# Mutating a nanobody against a Bacillota inorganic diphosphatase

The starting design is a 112-residue nanobody set against an inorganic diphosphatase from Bacillota, or possibly one domain of it. All structures and binding effects here are computed rather than measured, and could be mistaken.

Target: MKSYLGKTVDIRIDRPIGSTHPKYPGLSYPVNYGYIPNVLGGDGEELDVYLLGVNEPVTEYKGKIIGIAHREDDVEDKLVAASVDLTFTKEHIEQAIRFQEKYYKTTVEVLK

Starting nanobody: EVQLVESGGGLVQAGGSLRLSCVASGITISNHSMAWYRQPPGNERDWVATIVRGRLNYADSVKGRFTVSRDNAKNTLYLQMNSLEPEDTATYYCWDFLQVIWGQGTLVTVSS

Backbone model:
Amino acid sequence: MKSYLGKTVDIRIDRPIGSTHPKYPGLSYPVNYGYIPNVLGGDGEELDVYLLGVNEPVTEYKGKIIGIAHREDDVEDKLVAASVDLTFTKEHIEQAIRFQEKYYKTTVEVLK
Amino acid sequence: EVQLVESGGGLVQAGGSLRLSCVASGITISNHSMAWYRQPPGNERDWVATIVRGRLNYADSVKGRFTVSRDNAKNTLYLQMNSLEPEDTATYYCWDFLQVIWGQGTLVTVSS
């Protein structure tokens, strides 16, 4: 996972801003959320990515990995991306993803 | 530069009402995913309410008493707080998910 920090990746957005969470139907995605195509995580599924700082719903984005959400109670970490010129503090990243991460025991690692 | 500035806080007796404003400058917030949080004295920030493309969600502790609205012409997010209780005493913050920024906060004190 740490090898992704600072790398630019192609992201496919399957949960754009405003879409409904598949598990928590009262929850809408306040940010774009997607995955890195053809890259599998520890559970054999594609790596999920939060996309921050993009103010419109999108279907794809080329972004820089600026953080990792480490889920202690899950086998799969999630990545956090933004445009190549943006960074956010650990605290701001934690806040931006808390809408979904509040259901897990998550700690955030940021790009220095 | 983008800023969120909360106002409308103050001292109010239990059972009273207040309306908080979060005025955005430097960006238009009309379709932004946004939230209200509060930080009671000596405690962590607690989620209060979220708006995503017109869908509203509230913490159980405030349902039926607090209402979020947005005035696009004034570029302002509101929190209407009715039937205030001493437990509502906190600094109230607005959050913009898309800009990934906090407001400055406004203090609400509810006396018994």

Numbering runs sequentially along each chain, without an antibody scheme. Residues belong to the nanobody unless marked as the target's.

CDR1 and CDR2 meet target loops. Ser33 and Val52 touch target Pro30, Arg53 lies against target Ile17 and Gly18, and Arg55 and Asn57 form hydrogen bonds nearby. In CDR3, Phe97, Leu98 and Gln99 also contact loops, while Trp95, Phe97 and Val100 reach the target helix bearing His92, Gln95 and Ala96. Framework Tyr37 and Trp102 meet target Gln95.

Each variant is built on the running best and compared with it.

## S33A/F97Q

Q: Is S33A/F97Q positive, negative or null for affinity?

A: Strongly negative, the prediction says. Ser33 hydrogen-bonds to the backbone of target Pro30, and Phe97 covers target Pro30, Val31 and Ala96. Without the hydroxyl and the ring, no reliable pose emerges. Either loss could be responsible.

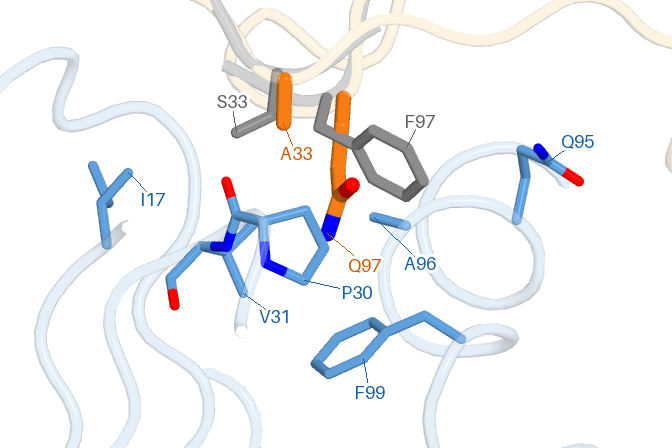
S33A/F97Q overlaid on the earlier pose near target Pro30, Val31 and Ala96, with old side chains gray, new ones orange and target residues blue. These views use one predicted model apiece and draw its polar contacts as dashes; only those that persist from model to model count as bonds in the text.

## R55K/N57D

Q: If R55K/N57D were made, would binding suffer?

A: No, predicted binding improves greatly, and this becomes the running best. Arg55's hydrogen bond to target Ser28 gives way to one from Lys55 to the backbone of target Gly18. Asp57 only grazes target Gly26, whose backbone Asn57 bonds to. These contacts don't explain the gain, and neither mutation can claim it alone.

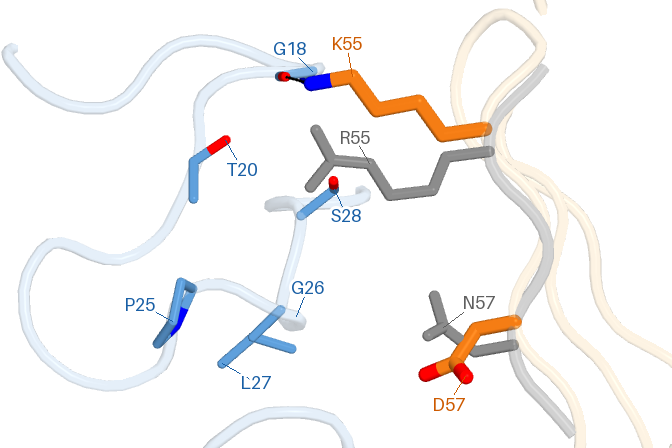
R55K/N57D beside target Gly18, Gly26 and Ser28.

## L98F

Q: Would L98F bind any differently from the running best?

A: Yes, far more weakly in the model. Leu98 rests on target Ile17 and Asn55. Phenylalanine leaves target Ile17 for target Gly53, Val54 and Asn55, and His32 also settles against target Asn55. Both side chains are hydrophobic, so shape may be the problem.

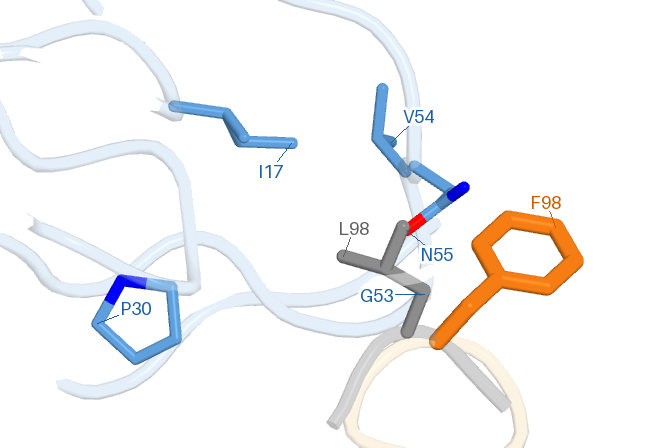
L98F among target Ile17, Gly53, Val54 and Asn55.

## S33Q/R53W

Q: How does S33Q/R53W rate for affinity?

A: Most likely very negative. Glutamine replaces the small serine at target Pro30, and a broad indole replaces the flexible arginine at target Ile17. The model cannot place the variant with confidence, perhaps because of the added bulk.

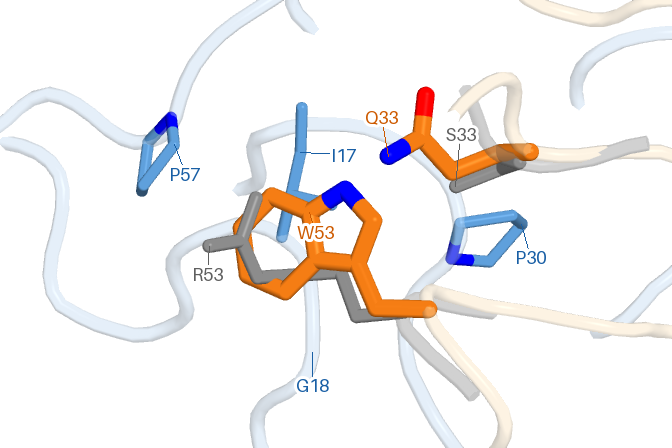
S33Q/R53W near target Ile17, Gly18 and Pro30.

## F97T/L98A

Q: Would F97T/L98A cost the nanobody any binding?

A: Yes, a great deal is the expectation. Together, Phe97 and Leu98 cover target Ile17, Pro30, Val31, Asn55 and Ala96. Shortening both probably strips away too much hydrophobic surface, and the pose becomes uncertain.

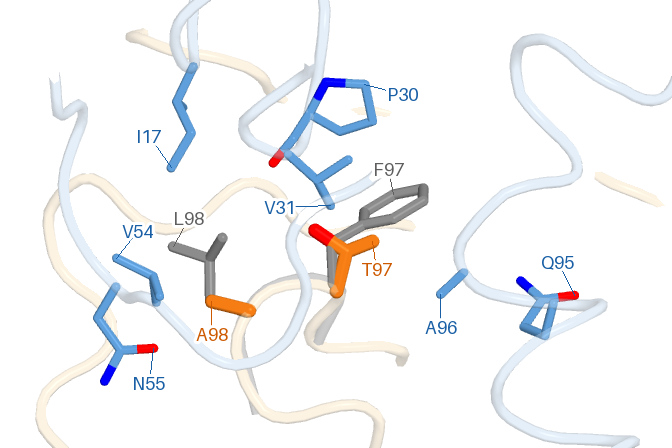
F97T/L98A laid onto the earlier pose by target Ile17, Pro30, Asn55 and Ala96.

## S33R/R53Y/W95R

Q: Would S33R/R53Y/W95R change the strength of binding?

A: Yes, it is predicted to fall sharply, with no dependable pose. Long, charged arginines replace the serine at target Pro30 and the tryptophan lying on target His92, Gln95 and Ala96. Tyrosine brings a ring to the position facing target Ile17. Any of the three might disrupt the fit.

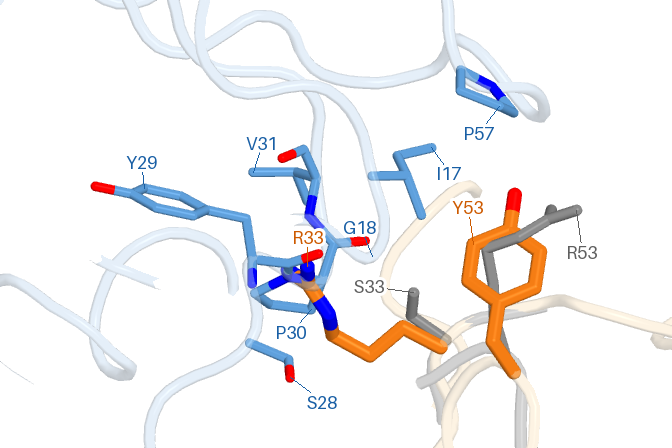
S33R and R53Y superimposed on the earlier pose near target Ile17 and Pro30.

## L98H/V100F

Q: Positive, negative or null: where does L98H/V100F fall?

A: Heavily negative, by prediction. A polar ring replaces the leucine on target Ile17 and Asn55, and a large ring replaces the valine on target Phe88 and His92. No convincing pose results, so polarity and crowding both remain suspects.

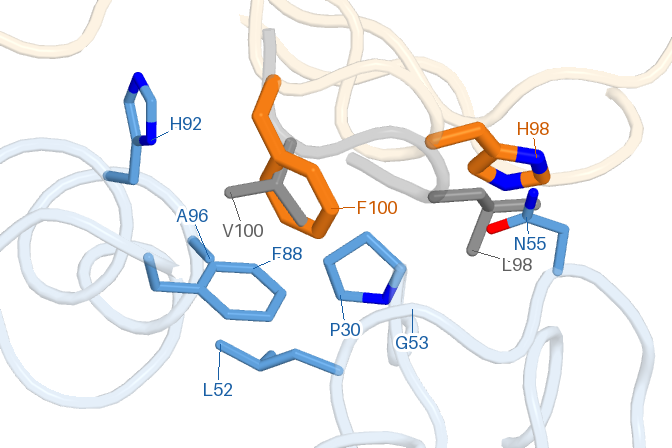
L98H/V100F near target Asn55, Phe88 and His92.

## V52G

Q: If V52G were made, would binding suffer?

A: Yes, modelled binding suffers badly. Val52 sits against target Ser28 and Pro30, and removing this one side chain leaves no trustworthy pose. Glycine may open a gap, loosen CDR2, or both.

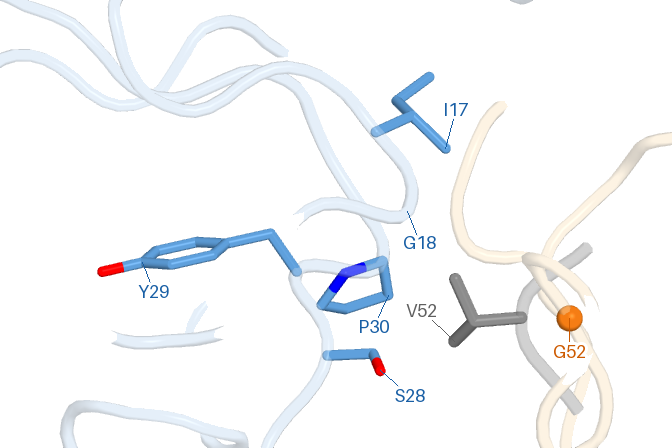
V52G placed on the earlier pose beside target Ser28 and Pro30.

## R53K/D57N/L98K

Q: Would R53K/D57N/L98K bind differently from the running best?

A: Yes, much more weakly, the model suggests, and it settles on no pose. R53K keeps the charge by target Ile17, and D57N restores the original residue near target Gly26. L98K is chemically the harshest change, putting a charge where leucine meets target Ile17 and Asn55, though its effect is not isolated.

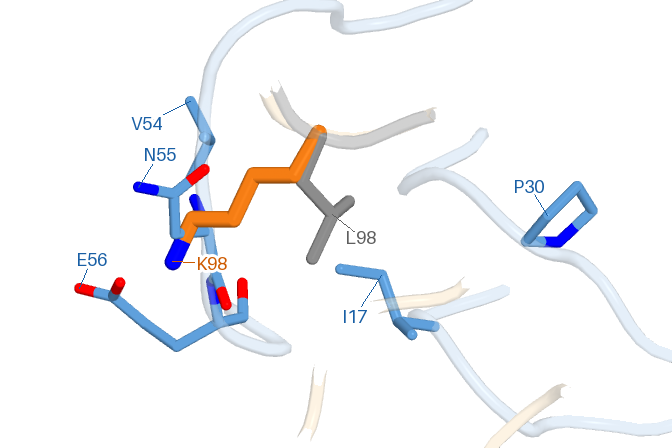
L98K overlaid on the earlier pose near target Ile17, Val54 and Asn55.

## V52I/L98F

Q: How should V52I/L98F be rated for affinity?

A: Very negative, most likely. Ile52 keeps valine's contacts and adds target Tyr29, and the backbone of Val100 gains a hydrogen bond to target His92. Phe98 again shifts from target Ile17 toward target Gly53 and Val54. Since L98F alone also loses heavily, this says little about isoleucine.

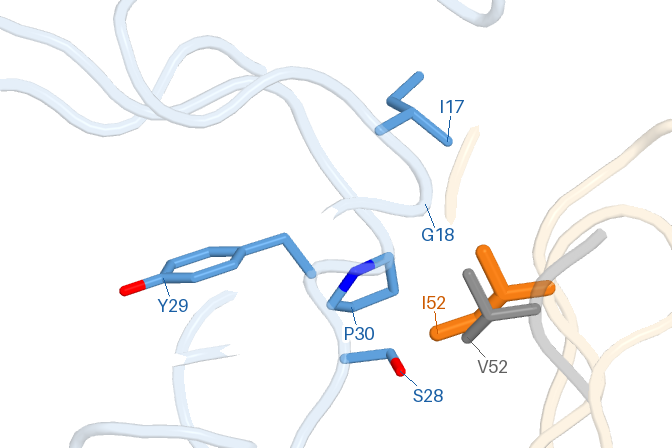
V52I beside target Ser28, Tyr29 and Pro30.

## R53L

Q: Would binding suffer with R53L?

A: No, it is predicted to improve, and R53L joins the running best. Both the old and new side chains lean on target Ile17. Leucine plausibly suits that hydrophobic partner better, because it brings no charged group that needs water around it.

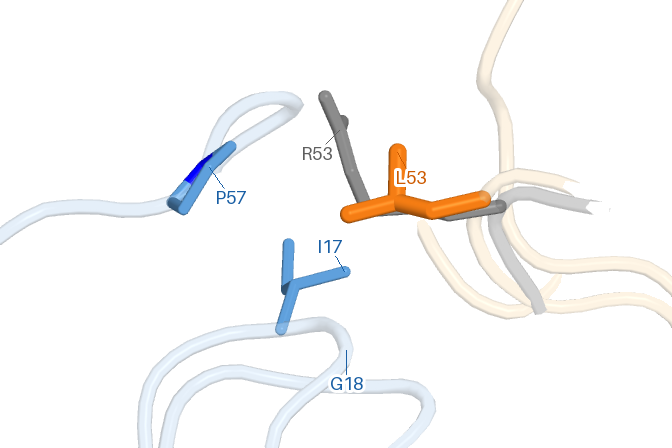
R53L with target Ile17, Gly18 and Pro57.

## L98F, with Leu53 in place

Q: Would L98F bind differently from this running best?

A: Yes, more weakly in the prediction, though the drop is smaller than before. Phe98 now keeps leucine's contacts with target Ile17 and Asn55. The Val100 backbone bonds to target His92, but Gln99 loses its hydrogen bond to target Asn55. The ring seems a poorer fit whether or not it reaches target Ile17.

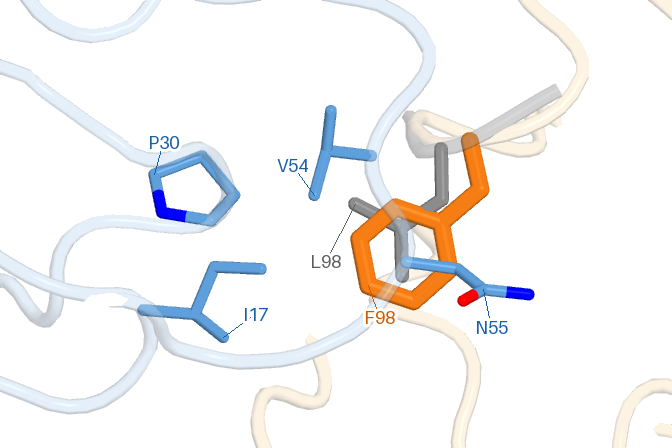
L98F near target Ile17, Val54 and Asn55.

## H32R/F97Y/V100T

Q: Is H32R/F97Y/V100T positive, negative or null?

A: Most likely strongly negative. Arg32, like histidine, only brushes target Asn55. Tyr97 and Thr100 keep their predecessors' contacts, Thr100 adds a backbone bond to target His92, and Val52 and Asp57 gain loop contacts. However, Tyr37 loses target Gln95 and Leu98 loses target Ile17. The two new hydroxyls may be costly against largely nonpolar surfaces.

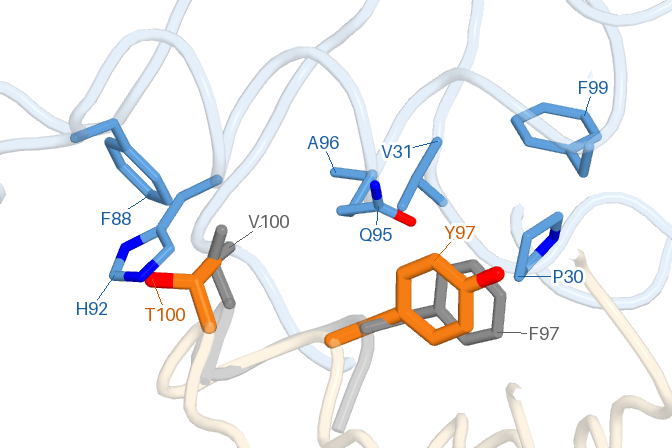
F97Y and V100T by target Pro30, Phe88, His92 and Ala96.

## S33Y/L53F/L98Y

Q: If S33Y/L53F/L98Y were made, would binding weaken?

A: Yes, steeply, according to the model. Three aromatic rings replace smaller side chains that touch target Pro30, Ile17 and Asn55. No credible pose is found, which suggests crowding at one or more of these positions.

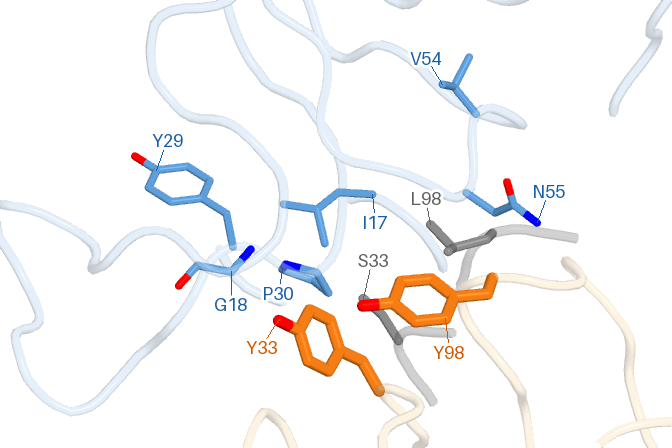
S33Y and L98Y near target Ile17, Pro30 and Asn55.

## S33T/Q99I/V100L

Q: Would S33T/Q99I/V100L leave binding any different?

A: Yes, predicted binding is stronger, and all three mutations enter the running best. Leu100 keeps valine's contacts with target Phe88 and His92, reaches target Ala96, and bonds to target His92 through its backbone. Thr33 stays on target Pro30 without serine's hydrogen bond. Ile99 gives up glutamine's bond to target Asn55 and only skims target Phe88.

Elsewhere, Asn31 bonds to target Asn55, and Glu44 forms a salt bridge with target Arg98. Val52 moves from target Ser28 and Pro30 to target Ile17, which Leu98 leaves. Fuller packing against the helix may help, but the credit cannot be divided.

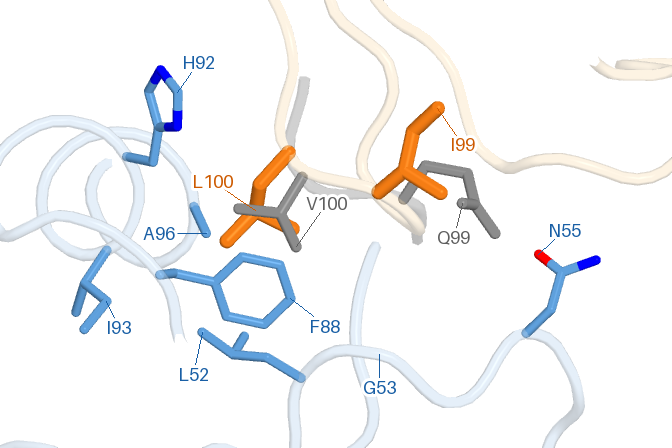
Q99I and V100L near target Asn55, Phe88, His92 and Ala96.

## N31D/H32Y/W95T

Q: How does N31D/H32Y/W95T rate for affinity?

A: Decidedly negative, in the prediction, with no firm pose. Aspartate lacks the side-chain donor of Asn31, which bonds to target Asn55, and tyrosine enlarges His32, which hardly touches that residue. Threonine probably cannot cover target His92, Gln95 and Ala96 as Trp95 does.

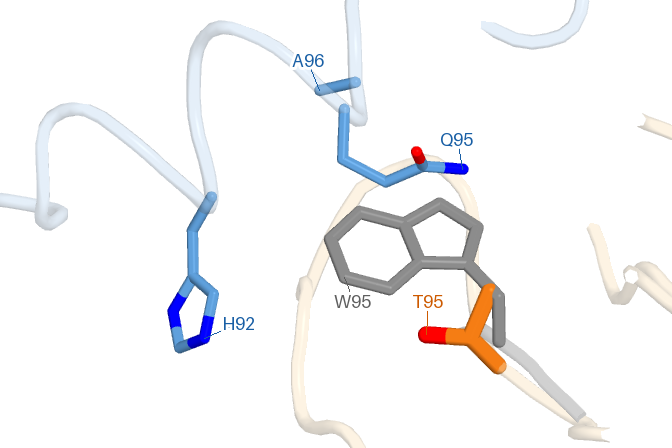
W95T laid onto the earlier pose against target His92, Gln95 and Ala96.

## H32T/W95Y/F97R

Q: Would binding suffer under H32T/W95Y/F97R?

A: Yes, a large loss is expected, and the pose is unresolved. His32 has little contact to lose. The likelier causes are the smaller ring at position 95, facing the target helix, and the charge replacing Phe97 on target Pro30 and Ala96.

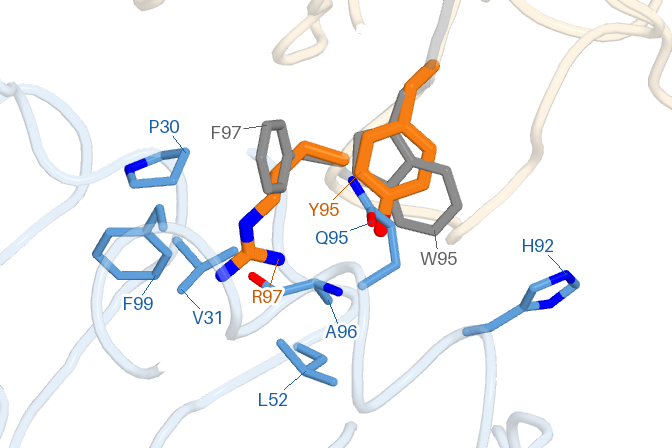
W95Y and F97R superimposed on the earlier pose by target Pro30, His92, Gln95 and Ala96.

## The overall best

The best design carries S33T/R53L/R55K/N57D/Q99I/V100L. It has a confidently modelled interface and is predicted to bind far better than the start.

Final nanobody: EVQLVESGGGLVQAGGSLRLSCVASGITISNHTMAWYRQPPGNERDWVATIVLGKLDYADSVKGRFTVSRDNAKNTLYLQMNSLEPEDTATYYCWDFLILIWGQGTLVTVSS

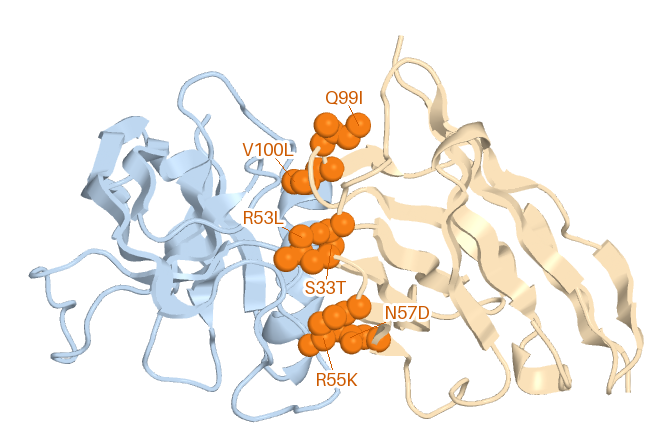
The whole final complex, with the target pale blue, the nanobody pale orange and side chains that differ from the start as orange spheres.

## What this target wants

The predictions favor hydrophobic side chains of the appropriate size. Against the target helix, they favor Trp95, Phe97 and Leu100, with Tyr37 and Trp102 meeting target Gln95. Phe97 also bridges to target Pro30, where position 33 does best as a small serine or threonine. Positions 95 and 97 change only in combinations, so the case for them is indirect.

On the target loops, they favor aliphatic residues: Val52 and Leu53 at target Ile17, and Leu98 along target Gly53 to Asn55. These three positions have the most direct evidence, from single mutations. Polar contacts complete the final model, with Lys55 and Asp57 at target Ser28, Asn31 at target Asn55, and Glu44 at target Arg98.

The predictions argue against glycine at 52 and phenylalanine at 98. With less certainty, they also disfavor bulk at 33, aromatic rings at 53, and smaller or more polar residues at 95, 97 and 98.